A binder for this site on the DUF5615 domain-containing protein from Lewinellaceae faces two kinds of chemistry: a helix with exposed hydrophobic side chains, and a neighbouring C-terminal tail that mixes charged, polar and greasy groups. Covering both means displacing water from oily surfaces without leaving buried polar atoms unpaired.

Target sequence: MKFLVDTQLPFKLAVALRRMGFEASHTTDYKNGHLLDDEKIREIAIENQQVIITKDADFFNAYILFGAPPKVLYLTFGNISNKALLTYFQDHFEAIYDLFDADSEIIELSRAGYADRTLST

Starting nanobody (VHH): QVQLQESGGGLVQAGGSLRLSCAGSGRTGPGYPYAWFRQAPGKEREFVSSIGERRTGPVYRDSVKGRFTIARDNAANAVYLQMNSLKPEDTAVYYCAAADIKTREAYWGQGTQVTVSS

Backbone model:
């Protein structure tokens, strides 16, 4: 299972996920990646079979309209330091990964924990 | 080509009700997923409710659940949002959207203003 960290999130998050043993990239790994709009990021994630990690509501709204792919990890905890963000992922990401592996399509991650927002079929 | 027209917005006192309508033309059949979004000044557009051909029932944003009801009227080729127990926080422009799953295109109405006074 592959992950794509959106531009608004730090590159260090993708590095941390790789150190934890997960396959992860950041949008800046692509040519002019910091300039990619949300539609292009979705296209890349679909082509590469990646789960998008983002705090941008546009990806949640696109999931509501079109469903997966792409699957989305949607972050709603607002401003957070890089240290606190990385610690939060250390604490929660393995459980989140297991939900995506069990066919969850969208997970909201907040300061209170995580919630599966997958629409039922 | 799909065209969507919202109506039913207006000014209402807190605790009041409004019914928004979304009339579809063109290829908007009963099988199209529809959603309501809203946008308050200076804020990002946010999801309100959706309805579609999936086996799931209607879906609602947590803050409107129990107050808002989405419904489809196939005879009128329309989707409705019944908004009860309105709060000042519900003040926004409400947009209807329809999705063509096959082409992955979204179609949007022009929006209808809802203003809830205290």
């Amino acid at each position: 299972m592959k992950f794509l960290v959106d531009t608004q999130l730090p590159f260090k998050l993708a590095v941390a996920l790789r150190r934890m043993g997960f396959e992860a990239s950041h949008t800046t790994d692509y040519k002019n990646g910091h300039l990619l709009d949300d539609e292009k990021i979705r296209e890349i994630a679909i082509e590469n079979q990646q789960v998008i990690i983002t705090k941008d509501a546009d990806f949640f709204n696109a999931y509501i309209l079109f469903g997966a792919p792409p699957k989305v990890l949607y972050l709603t905890f607002g401003n957070i330091s890089n240290k606190a963000l990385l610690t939060y992922f250390q604490d929660h990401f393995e459980a989140i990964y297991d939900l995506f592996d069990a066919d969850s399509e969208i997970i909201e991650l907040s300061r209170a924990g995580y919630a599966d927002r997958t629409l039922s079929t | 080509q799909v065209q969507l027209q919202e109506s039913g917005g207006g000014l209402v006192q807190a605790g009041g009700s409004l019914r928004l309508s979304c009339a579809g033309s063109g290829r908007t059949g009963p099988g199209y997923p529809y959603a309501w979004f809203r946008q308050a000044p200076g804020k990002e557009r946010e999801f309100v409710s959706s309805i579609g051909e999936r086996r799931t029932g209607p879906v609602y944003r947590d803050s409107v659940k129990g107050r808002f009801t989405i419904a489809r009227d196939n005879a009128a080729n329309a989707v409705y949002l019944q908004m009860n127990s309105l709060k000042p926080e519900d003040t926004a422009v409400y947009y209807c959207a329809a999705a063509d799953i096959k082409t992955r295109e979204a179609y949007w109405g022009q929006g209808t203003q809802v203003t809830v006074s205290s």

Every structure here, and every verdict on whether an edit helps or harms binding, is computed rather than measured. Numbering runs sequentially along each chain, without an antibody scheme.

Initially, the binder's framework residues F37, F47 and W108 and its CDR3 residues A99, R104 and A106 cover the target helix around I64, L65 and F66. Binder T56, V59 and D62 meet the tail at S120, L119 and R117, respectively. Each candidate edits the working design, the best binder so far.

## Candidate 1

In CDR2, R55 grazes target T121 and V59 rests on L119. Binder R104 lies against target F66 and hydrogen-bonds to the P69 backbone. What would you anticipate from R55N+V59A+R104M?

A predicted decline, with no reliable bound arrangement. Methionine cannot reproduce arginine's hydrogen bond and alanine offers less packing surface, but no single edit can be blamed.

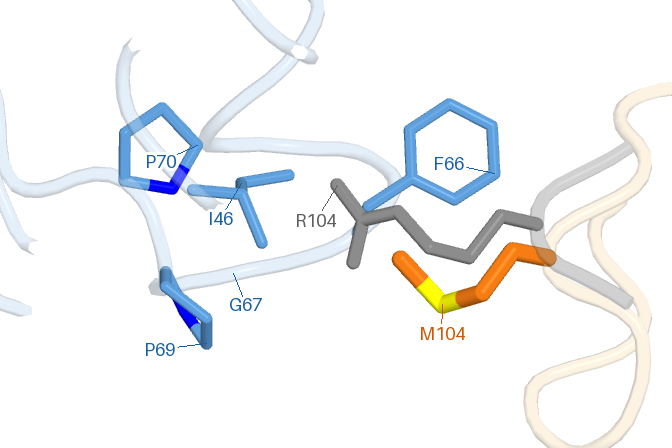
R104M overlaid on the earlier pose, with the old side chain gray, the new one orange, and target residues including F66 and P69 blue. Dashes in these pictures mark polar contacts in a single prediction; the text follows the consensus of the predictions, so the two can differ.

## Candidate 2

Does R104W alone, replacing the arginine that contacts target F66 and P69, weaken binding?

Yes, it is predicted to, and the binder's placement becomes uncertain. An aromatic partner for target F66 sounds attractive, but the rigid indole may fit less well than a flexible arginine.

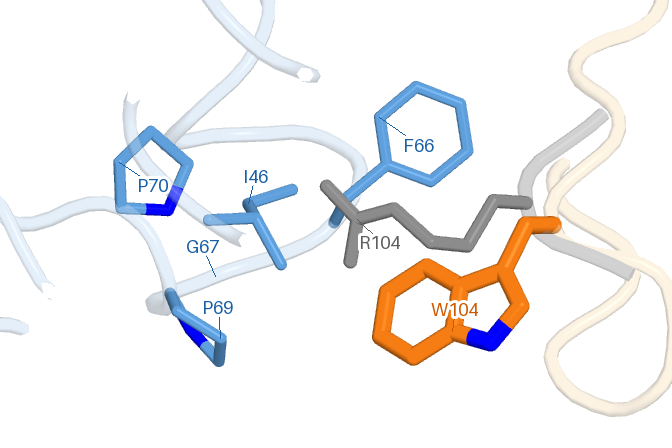
R104W overlaid on the earlier pose beside target F66 and P69.

## Candidate 3

Binder R55 only brushes target T121, as CDR3's I101 does target L65. Is the interaction likely to be reinforced by R55S+I101R?

Yes, the prediction improves, and both edits are kept. S55 makes no lasting contact, whereas R101 hydrogen-bonds to the target backbone at I64 and L65 and leans on F66. Arginine suits the free carbonyls at a helix end, which probably explains the gain. It comes despite binder T56 leaving target S120 and binder K65 approaching the similarly charged target R117.

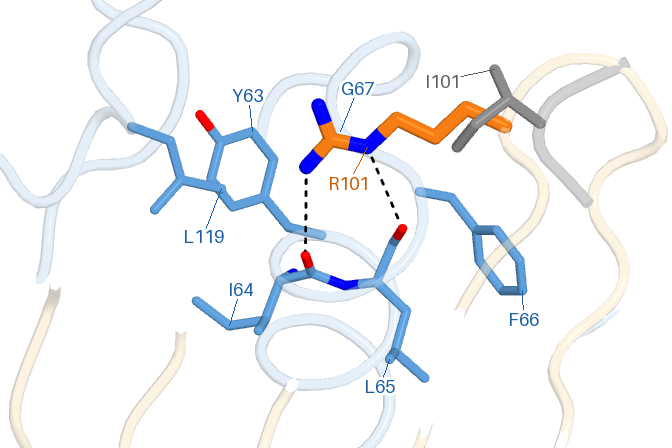
I101R with target I64, L65 and F66.

## Candidate 4

Binder A35 lightly touches target I64 and L65, whose backbone R101 engages. Does A35V+R101M weaken or strengthen the grip?

It greatly weakens the predicted grip, leaving no dependable model of the complex. Methionine keeps length but loses the hydrogen-bond donors, and valine may add crowding.

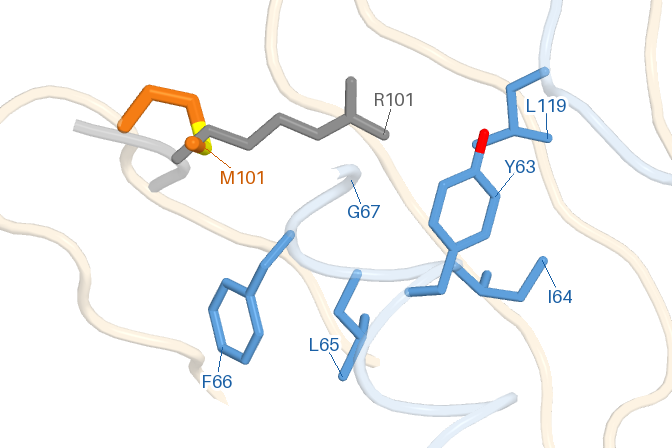
R101M overlaid on the earlier pose near target I64, L65 and F66.

## Candidate 5

CDR1's P33 skims target L65, while R101 holds the helix end. Is binding lost with P33Y+R101F?

Yes, predicted binding falls sharply, and no clear pose emerges. Phenylalanine cannot donate to backbone carbonyls, and two new rings may overfill the space.

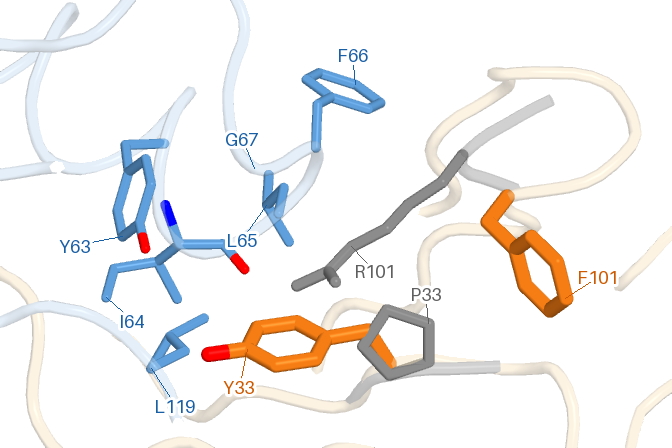
P33Y+R101F overlaid on the earlier pose near target I64, L65 and F66.

## Candidate 6

Binder A99 sits against target L65 and F66, near the hydrogen bonds from R101. Would A99V+R101E outcompete the working design?

No, it is expected to lose badly, and cannot be placed reliably. Glutamate would point negative charge toward carbonyl oxygens, while valine may be too large for alanine's niche.

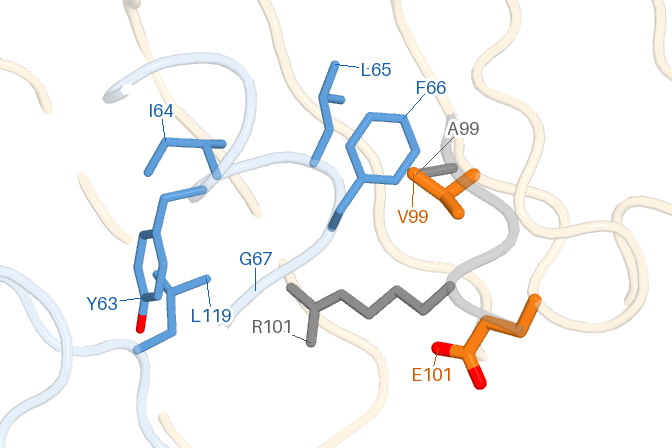
A99V+R101E overlaid on the earlier pose near target L65 and F66.

## Candidate 7

Binder R104 still contacts target F66 and the P69 backbone. What would you expect from R104S?

A decline in computed binding. Serine scarcely reaches target F66 and makes no bond to P69, suggesting that this position needs more contact than so small a polar side chain provides.

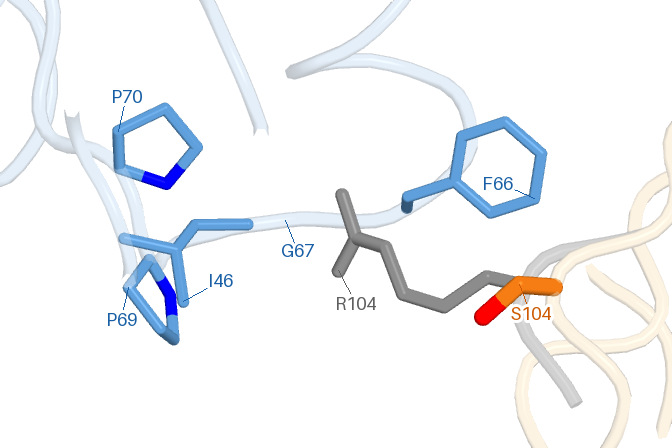
R104S beside target F66 and P69.

## Candidate 8

Binder P33 makes only glancing contact with target L65. Does P33V weaken binding?

No, it strengthens predicted binding and joins the working design. V33 lightly touches both target I64 and L65. That small difference hardly explains the gain; removing proline's backbone constraint may contribute.

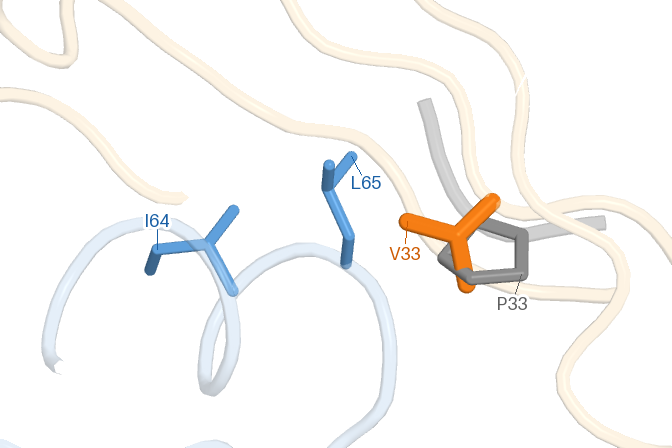
P33V beside target I64 and L65.

## Candidate 9

Neither T28 nor G31 in CDR1 has a stable target contact. Is T28I+G31S likely to reinforce the interaction?

No, the modelled interaction stays about the same, and the edits are set aside. Neither new side chain engages the target.

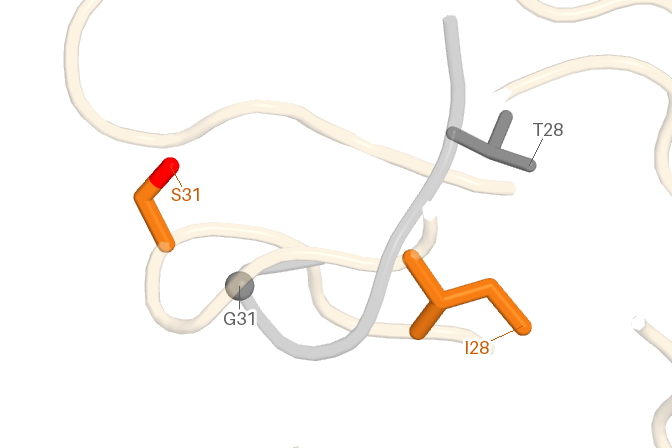
T28I+G31S with the old binder overlaid on the new pose and no target residue close enough to draw.

## Candidate 10

Like T28, CDR2's P58 has no consistent partner on the target. Would you say T28I+P58T loosens or tightens the grip?

It loosens the predicted grip. The replacements make no steady contacts either, so the contacts leave this result unexplained.

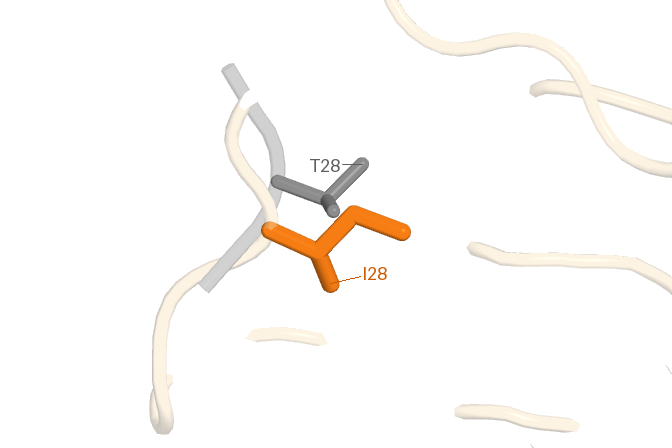
T28I, with no target residue within drawing range.

## Candidate 11

CDR2's S50 grazes target I64, and binder A99 nestles against target L65 and F66. Is binding lost with S50Q+A99Y?

Yes, computed binding drops steeply, with no trustworthy pose. Tyrosine probably overfills the space against the helix, though burying a polar glutamine could also be costly.

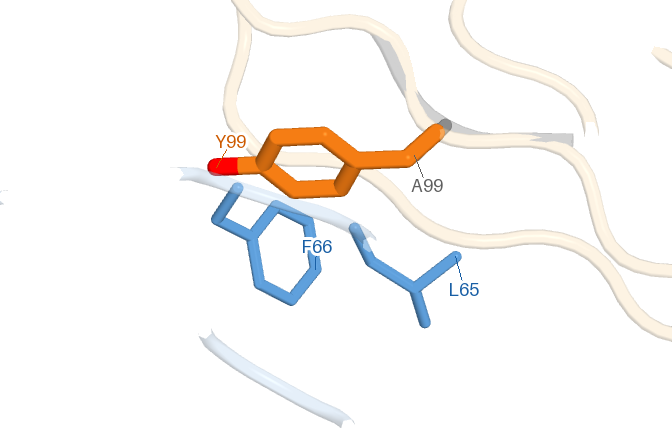
A99Y overlaid on the earlier pose beside target L65 and F66.

## Candidate 12

Binder A106 presses against target F66. Would A106Y outcompete the working design?

No, it is predicted to lose by a wide margin. This edit alone leaves the complex without a convincing arrangement, suggesting room for a methyl group but not a phenol ring.

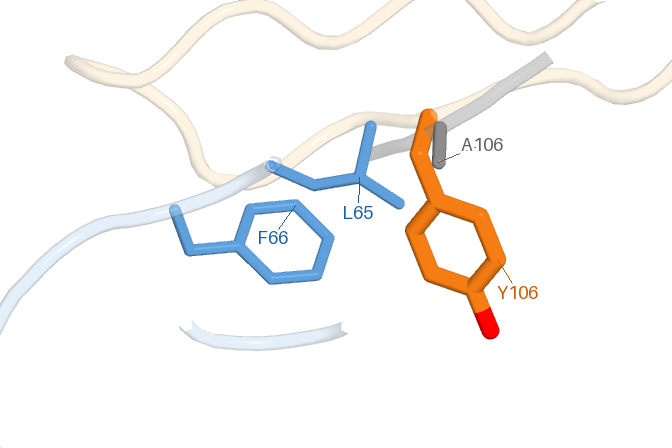
A106Y with target L65 and F66.

## Candidate 13

Binder S50 and A97 brush target I64 and L65, respectively, and R104 now simply rests on target F66. What outcome would you anticipate for S50F+A97V+R104P?

Essentially no predicted change, so the working design stands. F50 packs against target I64, L119 and T121, V97 against L65, and P104 against F66, while binder A99 loses its F66 contact. Gains and losses may cancel, although their shares cannot be separated.

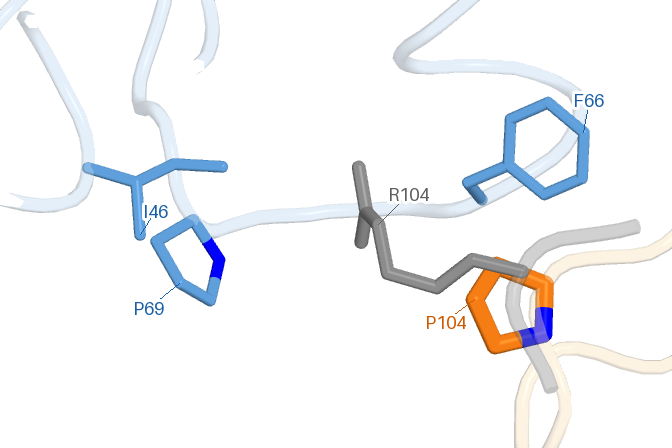
R104P with target I46, F66 and P69.

## Candidate 14

Binder V33 skims target I64 and L65, and R104 lies on target F66. Does V33Y+R104W weaken binding?

Yes, severely in the prediction, with no settled pose. R104W was already unfavorable alone, and tyrosine at 33 may add crowding near the helix.

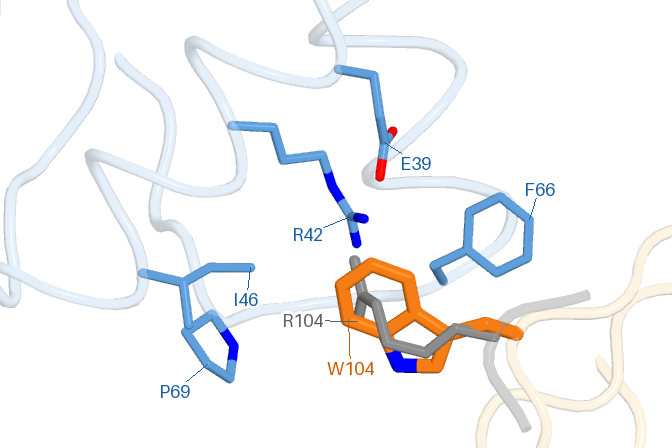
R104W among target R42, I46, F66 and P69.

## Candidate 15

Binder V33 and A97 both lightly touch target L65, with V33 also reaching I64. Is V33F+A97F likely to reinforce the interaction?

No, it is expected to undermine it greatly, and the binding geometry becomes uncertain. A light contact need not mean an empty cavity, and one or both rings probably lack room.

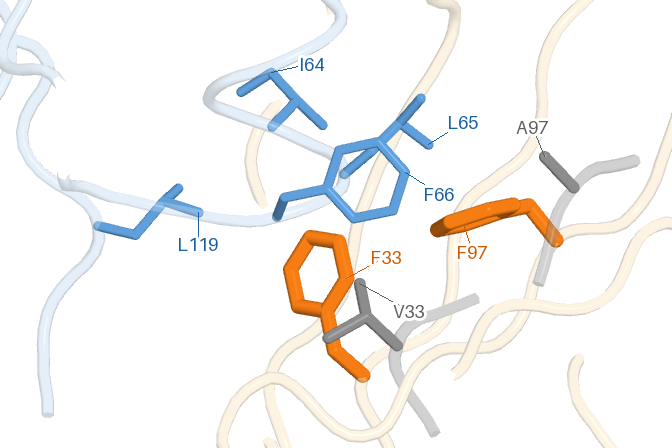
V33F+A97F near target I64, L65 and L119.

## Candidate 16

CDR2's G52 and R54 make no sustained contact with the target. Does G52N+R54G weaken or strengthen the grip?

It strengthens the modelled grip, and both edits carry forward. N52 now grazes target S120, and G54 grazes T121. Such faint contacts explain little, but relocating a flexible glycine may help the loop settle beside the tail.

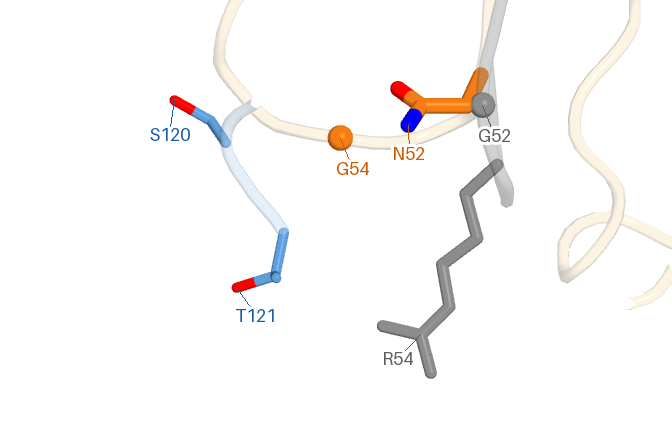
G52N+R54G beside target S120 and T121.

## Candidate 17

Binder T56 is again resting on target S120, and V59 on target L119. Is binding lost with T56A+V59N?

No, predicted binding is preserved, though the edits are not adopted. A56 meets target S120 and T121, and N59 retains the L119 contact, suggesting some freedom in side-chain chemistry here.

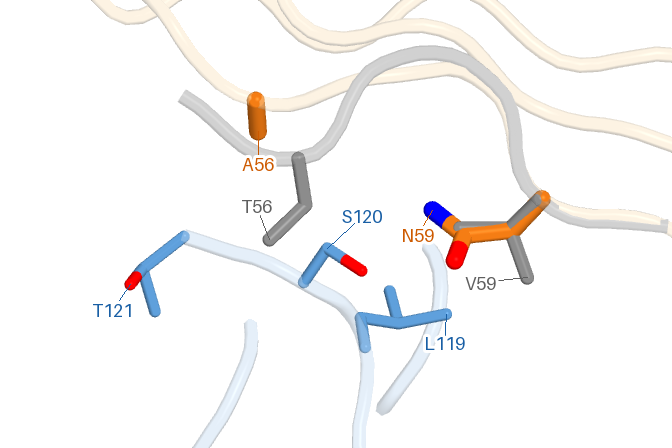
T56A+V59N near target L119, S120 and T121, with the old binder overlaid on the new pose.

## Candidate 18

Binder G31, G57 and P58 all lack steady target contacts. Would G31S+G57S+P58T outcompete the working design?

Yes, by a large predicted margin, and all three edits are kept. S57 packs against target S120 and hydrogen-bonds to its backbone, while S31 and T58 brush target T121 and L119. Binder N52 also gains a bond to the S120 backbone, and V33 now packs against target L65 and L119.

Elsewhere, binder E44 escapes the like charge of target D56, although binder R45 loses a backbone bond to target N61 and A99 leaves target F66. A closer fit to the tail plausibly drives the gain. S57 is a tempting explanation, since the other two edits appeared earlier in pairs that brought no benefit, but it is never tested alone.

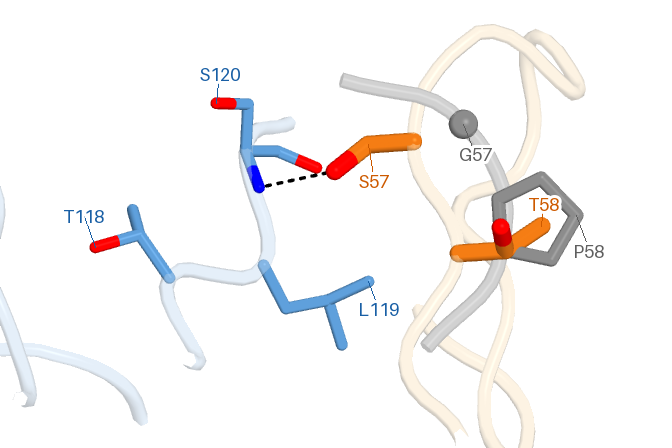
G57S+P58T near target T118, L119 and S120, with the old binder overlaid on the new pose.

## Candidate 19

Binder S50 lightly touches target I64 and L119, and I51 just reaches L119. What would you anticipate from S50L+I51A?

A predicted decline. L50 packs against target L119, but A51 loses contact, V33 comes off L119, and N52 loses its hold on target S120. Binder F37 gains target I64, while E44 meets target A57 and again nears D56. The binder seems to shift at the expense of its fit to the tail.

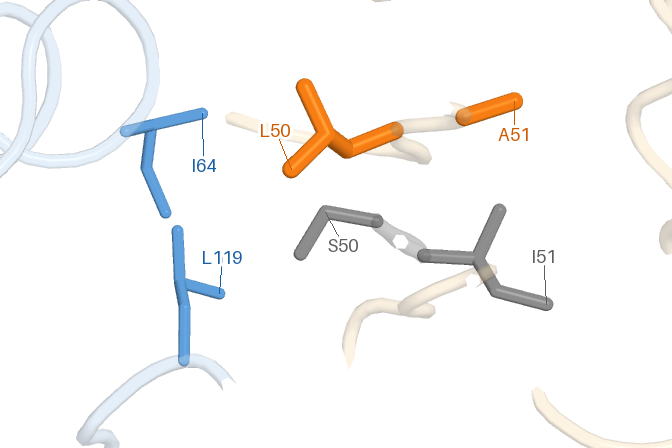
S50L+I51A with target I64 and L119.

## What the target wants

The best design is candidate 18, predicted to bind far better than the start. It carries G31S+P33V+G52N+R54G+R55S+G57S+P58T+I101R.

Final sequence: QVQLQESGGGLVQAGGSLRLSCAGSGRTGPSYVYAWFRQAPGKEREFVSSINEGSTSTVYRDSVKGRFTIARDNAANAVYLQMNSLKPEDTAVYYCAAADRKTREAYWGQGTQVTVSS

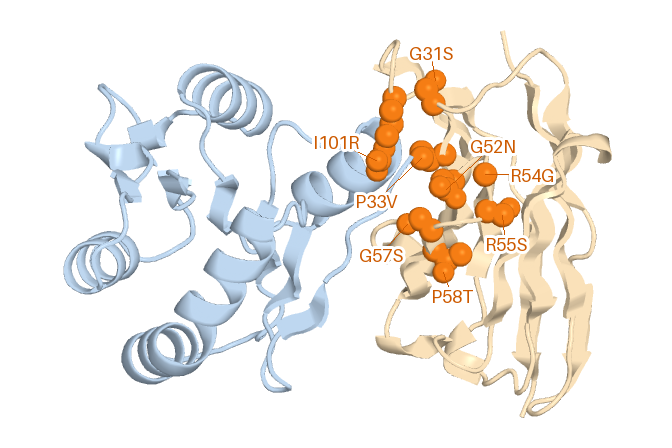
The final complex, with the target pale blue, the binder pale orange and side chains that differ from the start as orange spheres.

The predictions favor a close hydrophobic cover for target F60, I64, L65 and F66: aromatic binder residues at 37, 47 and 108 (never varied here), compact valine at 33, and alanines at 99 and 106. They favor arginine at 101, which finally hydrogen-bonds to the target backbone at Y63, I64 and L119, bridging helix and tail. Arginine also serves at 104, packing against target F66 and bonding to its backbone despite the nearby positive charge of target R42. Proline there is tolerated in one combination.

Along the tail, the predictions favor small polar side chains, binder N52 and S57, that bond to the target S120 backbone. Binder V59 adds packing against target L119, and D62 pairs with target R117, though it also sits near the like charge of E108.

The models advise against tyrosine at binder position 106 and tryptophan or serine at 104, each unfavorable alone. Replacing R101, enlarging A99, or placing aromatic rings at 33 or 97 also looks risky, although that evidence comes only from combined edits.